The target was a phage tail assembly chaperone-like domain-containing protein from Marinobacter sp.

Target sequence: MARTRMENGVEIELTAAEEAARDAEEEAWLAGTLSRAWKKVRDIRDDLLALSDWTQLLDVPLKTTELGKWKAYRQKLRNLPQDFTDPKDVVWFASPSGHLPPEAKE

Starting binder sequence: SESKEEKIARSMARGLERLERKRNEAMIEYLLETILAKVKKEDLDKILSAGLNSEDPELREGAQRLLDRFKALGYEFTPVPQ

The predicted pose of the binder on its target:
Amino acid sequence: MARTRMENGVEIELTAAEEAARDAEEEAWLAGTLSRAWKKVRDIRDDLLALSDWTQLLDVPLKTTELGKWKAYRQKLRNLPQDFTDPKDVVWFASPSGHLPPEAKE
Amino acid sequence: SESKEEKIARSMARGLERLERKRNEAMIEYLLETILAKVKKEDLDKILSAGLNSEDPELREGAQRLLDRFKALGYEFTPVPQ
């Protein structure tokens, strides 16, 4: 069924040009949704990297095995955009602290 | 010229400042709880003491913000002489 709009209290069918404009708006919204989802993933990833920067300083008071876990965790974070094709598939993982970040909680 | 403790305090303070600008209180709590879980009290006392006594006023301010947040989570600061 053709879409309609109200004009002076009367429902009328959209013209072909109006239908095309509505379709273009819908397509732009859907494309933007994916871009915004990736931006959110990258923003969270960048925050988690910044929060763990202190673990990478020389002579930080952490055991060598713990430092290795933090290095691996940070590499996994850096790889996120390559490891997932679709941002909806991203599953956040625990840091070496054993706890999930707030964005990963249900 | 900056000590290792001052460098660590600065890194922690920058992380806190980043999250405060974003008003992301949940991530702030996550940061601070992680530090408390992984860093021994004695080492954290040294790190915060170095930051609070730094010649850099921005680092002193950042260390104070860190300390205030840690205290809200139950951390009991023991100053370490410089």

All structures and binding changes described here were predicted computationally, and none was observed in an experiment.

The first variant carried L31V, in helix 2 of the binder, where leucine rested against target L51. Predicted affinity decreased sharply, and the starting design remained the parent, the best design so far on which each swap was made. Valine still reached L51, so the contacts alone did not explain the drop. A shorter, β-branched side chain may have filled the space less well and suited the helix less.

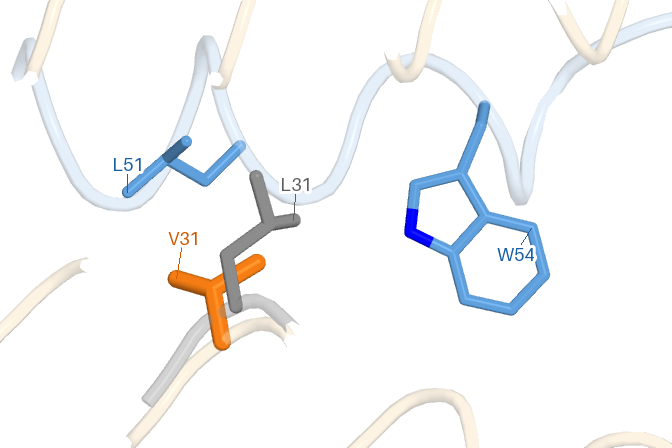
L31V beside target L51 and W54, with the old side chain in gray, the new one in orange and target residues in blue. Throughout, dashed lines are the polar contacts of just the one model drawn; the discussion ignores those that don't recur across predictions.

N24E changed a binder loop residue that only grazed target D47 and E103. This variant ranked lower than the parent. The glutamate put a negative charge near both acidic residues, making repulsion a plausible contributor. Binder Y30 also shifted, losing contacts with target H99, L100 and P102 while gaining others with L51 and S95.

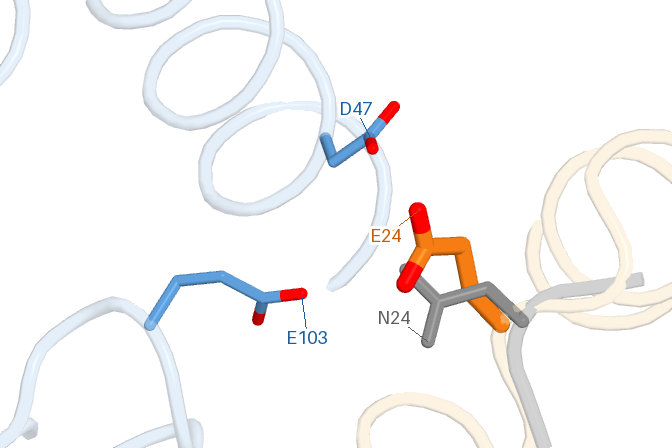
N24E with target D47 and E103.

In helix 3, I47V shortened an isoleucine that lay just within reach of target P61. The swap was expected to hurt binding. Valine kept no stable contact with the target, and the cost may have come from losing that marginal touch or from looser packing within the binder.

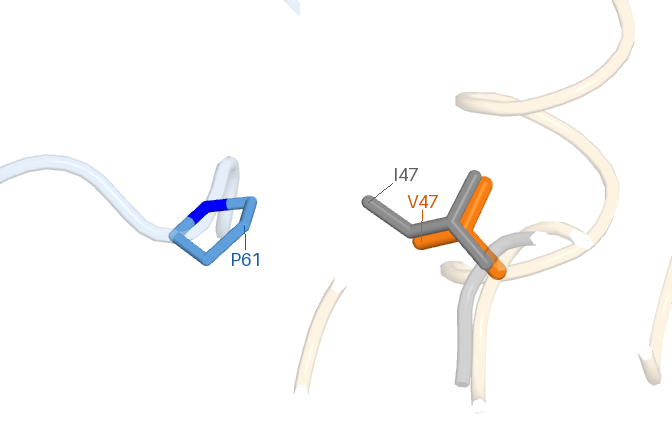
I47V with target P61.

R18S replaced a helix 1 arginine that formed a salt bridge with target D47 and lay against A50. It was predicted to diminish binding greatly. Serine made no lasting target contact, and binder Y30 lost interactions with target H99 and P102 as well as L100. The arginine probably mattered for both its reach and its charge on this acidic stretch of target helix.

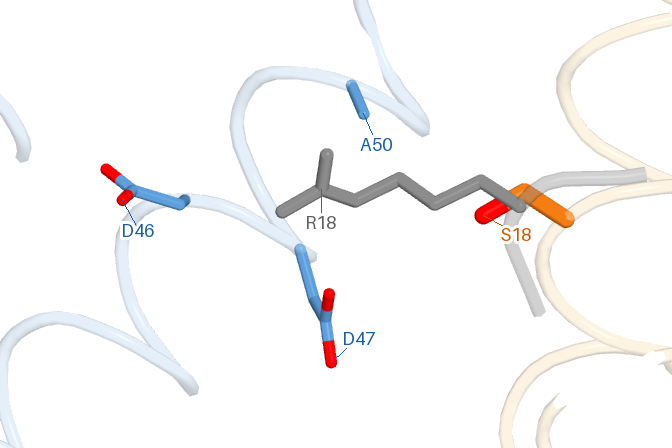
R18S with target D46, D47 and A50.

Earlier in helix 1, I8V altered a residue nestled against L57 and V60 in a target loop. The variant ranked far worse. Valine retained L57 but no longer reached V60, suggesting that the extra carbon of isoleucine was needed to span this hydrophobic patch.

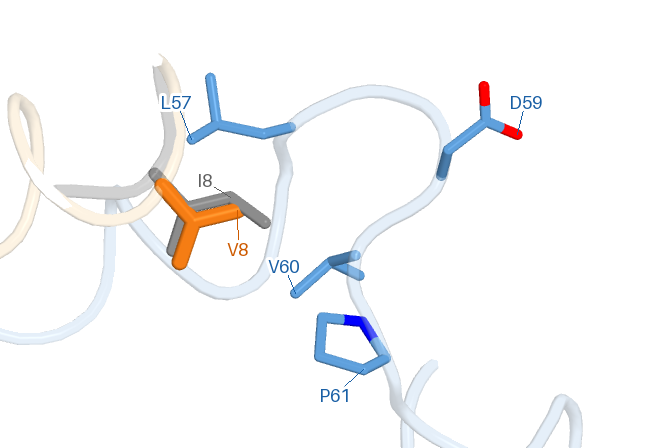
I8V with target L57, D59, V60 and P61.

I8A cut the same side chain, with its contacts to target L57 and V60, back to a methyl group. Predicted affinity fell steeply. The binder could not be placed reliably on the target, so no new contacts could be assigned. Together, the two swaps pointed to a need for nonpolar bulk at position 8.

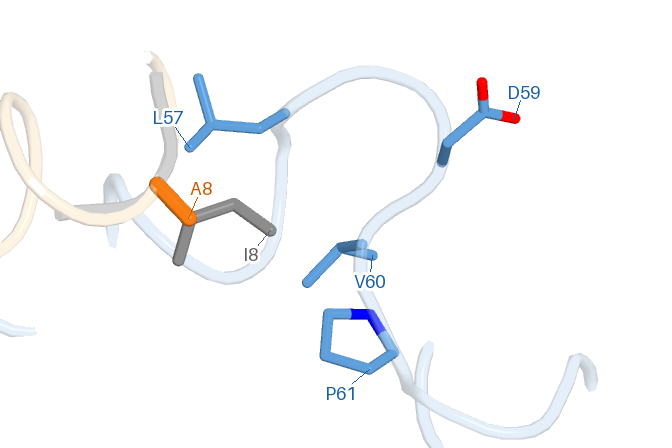
I8A with target L57, D59, V60 and P61.

N24T returned to the loop asparagine at the fringe of target D47 and E103. It ranked far below the parent. Threonine only brushed E103, and binder Y30 rearranged as it had with N24E. Because this neutral swap fared poorly too, repulsion could not be the whole explanation at position 24. Asparagine can adopt backbone angles unfavorable to most residues, and may have supported the turn into helix 2.

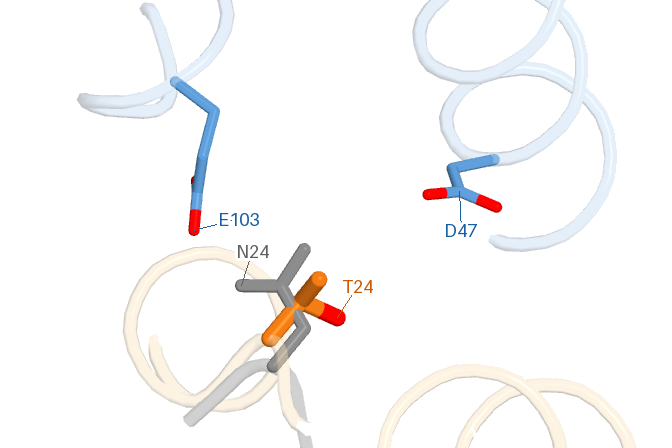
N24T with target D47 and E103.

D43E lengthened a helix 3 aspartate that sat against target P61. Predicted affinity was essentially unchanged, and the swap was not kept. Glutamate made the same contact with the same charge, so its additional methylene apparently offered nothing.

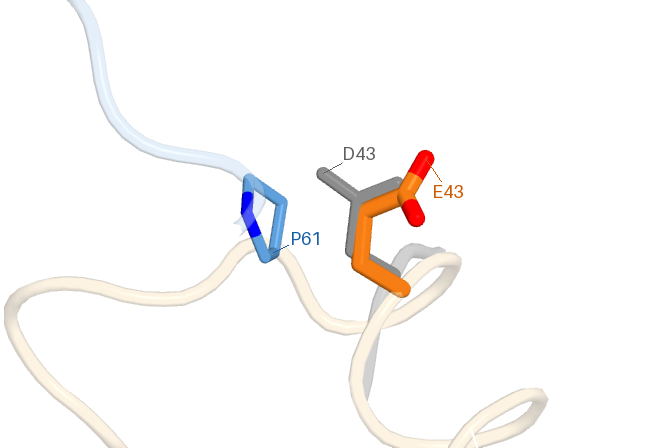
D43E with target P61.

In the loop after helix 2, V39L replaced a valine in contact with target W54. The swap was predicted to boost binding, and this variant became the parent. Leucine held on to W54 and also reached target P61. Its greater length probably let it bury more nonpolar surface between the two rings.

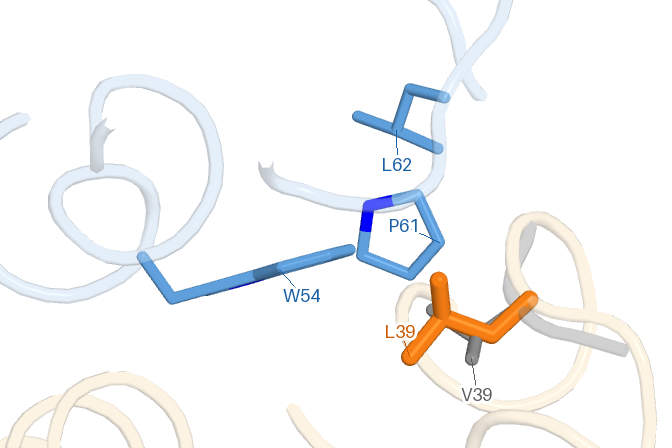
V39L with target W54, P61 and L62.

On this new parent, S11Q changed a helix 1 serine that touched target W54 and hydrogen-bonded to its backbone. Predicted affinity decreased. Glutamine contacted target D53, W54 and L57, but the hydrogen bond was gone. Wider contact apparently did not make up for a short, well-placed polar interaction.

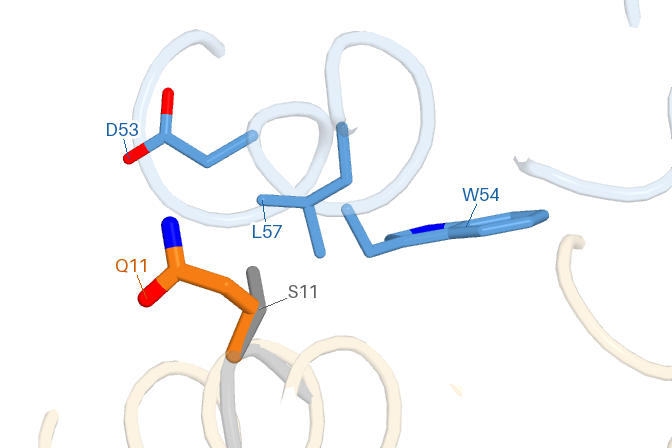
S11Q with target D53, W54 and L57.

R18G removed the side chain that paired with target D47 and leaned on both D47 and A50. This was expected to hurt binding badly. Glycine had no persistent target contact, and binder Y30 again lost part of its hold on the target loop around H99. Glycine can also destabilize a helix, but the similar result with serine suggested that losing the arginine's interactions was the shared cause.

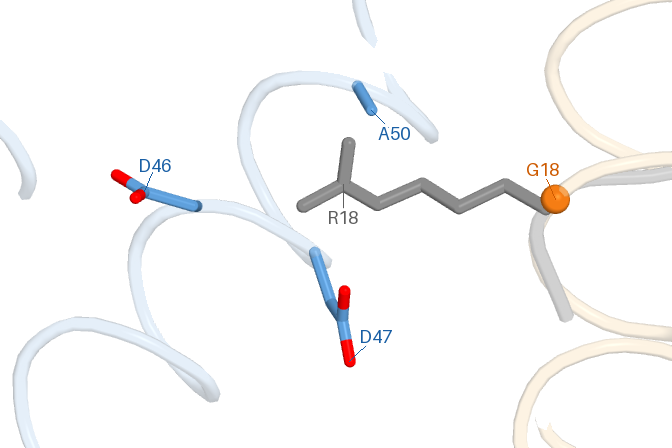
R18G with target D46, D47 and A50.

I35L exchanged a helix 2 isoleucine lying against target W54 for its isomer. The variant ranked about level with the parent and was set aside. Leucine also met W54, suggesting that this site accepted either shape at the same size and hydrophobicity.

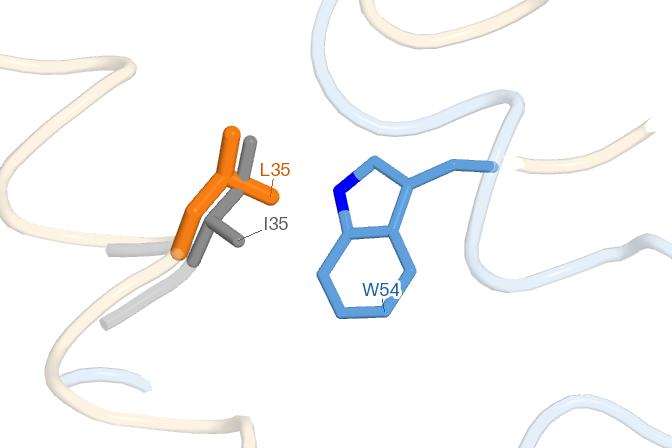
I35L with target W54.

L39E put an acidic residue in place of the loop leucine that bridged target W54 and P61. A large decrease in affinity was predicted. No dependable bound arrangement emerged, leaving the glutamate's contacts unknown. Burying a carboxylate against these nonpolar rings would probably be costly, consistent with both valine and leucine having ranked above it.

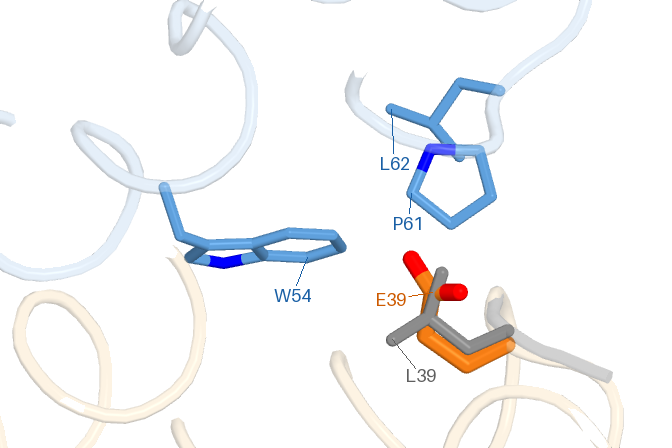
L39E with target W54, P61 and L62.

G15D added a side chain to helix 1 where glycine made only glancing contact with target L51. It ranked much worse. Aspartate pressed against L51, while binder S11 lost its hydrogen bond to target W54 and binder R18 no longer lay against target A50. The new group may have pushed the helix away as well as placing charge on a nonpolar surface, although this one swap could not separate size from charge.

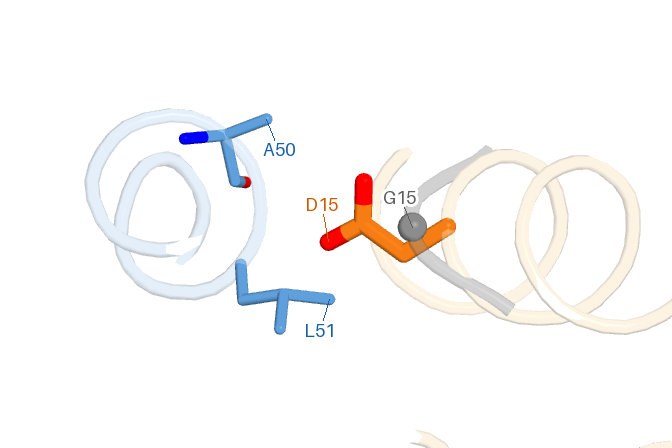
G15D with target A50 and L51.

Near the end of helix 2, K38M replaced a lysine that touched target E66 and S97, formed a salt bridge with E66 and hydrogen-bonded to the P96 backbone. Predicted affinity increased, and the swap joined V39L in the parent. Methionine gave up both polar bonds but stayed against E66 and S97 and added target W54, L62 and W70. Filling this largely hydrophobic pocket with a flexible, uncharged chain probably outweighed the loss. Nearby, binder Y30 traded its hydrogen bond with target S95 for one with Y73, and binder E33 came against target H99.

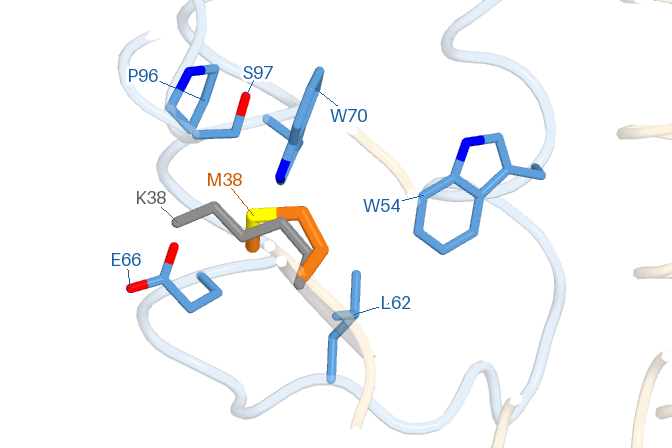
K38M with target W54, L62, E66, W70, P96 and S97.

K4L altered a lysine near the start of helix 1 that skimmed target L58 and D59. Predicted binding stayed about the same, and the parent was retained. Leucine settled against D59 and binder K7 reached target L57, while binder L39 lost contact with target P61. These changes may have offset one another, or this edge of the interface may simply have mattered little.

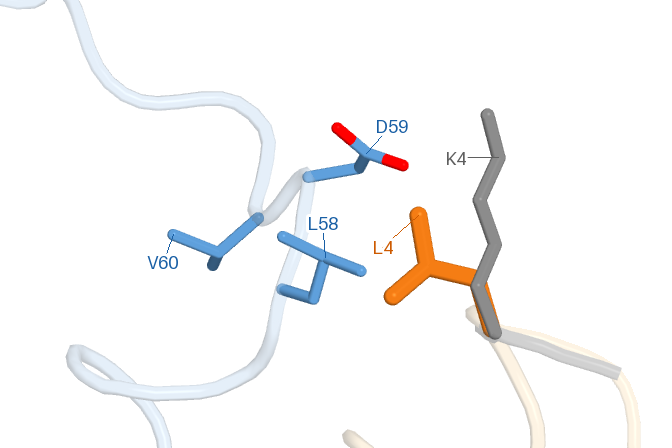
K4L with target L58, D59 and V60.

The best design overall was the K38M/V39L variant, which ranked far higher than the starting design and had a confidently predicted interface.

Final binder sequence: SESKEEKIARSMARGLERLERKRNEAMIEYLLETILAMLKKEDLDKILSAGLNSEDPELREGAQRLLDRFKALGYEFTPVPQ

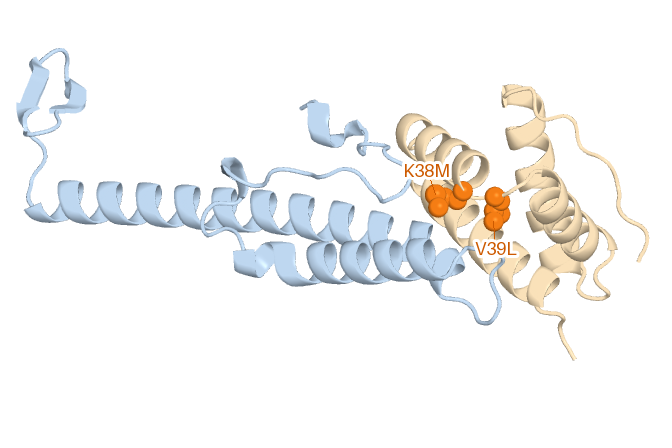
The final complex, with the target in pale blue, the binder in pale orange and the side chains changed by K38M/V39L as orange spheres.

For this target, the predictions favored close nonpolar packing around its W54, which binder I8, S11, M12, I35, M38 and L39 surrounded. The preferred binder residues were methionine at 38, reaching toward target L62 and W70, leucine at 39, reaching P61, and isoleucine at 8, spanning L57 and V60. Position 35 accepted isoleucine or leucine, while position 31 favored leucine over valine against target L51. Binder A26, M27 and Y30 covered the region around target P102, but were never varied.

The favored polar residues on the binder were arginine at 18, which paired with target D47 alongside binder K22, and serine at 11 for the W54 backbone. Glycine at 15 and asparagine at 24 were best left in place despite their minimal contacts, whereas the swaps at 4 and 43 made little difference. The predictions argued against shortening binder I8, R18, L31 or I47, lengthening S11 to glutamine, and introducing acidic side chains at positions 15, 24 or 39.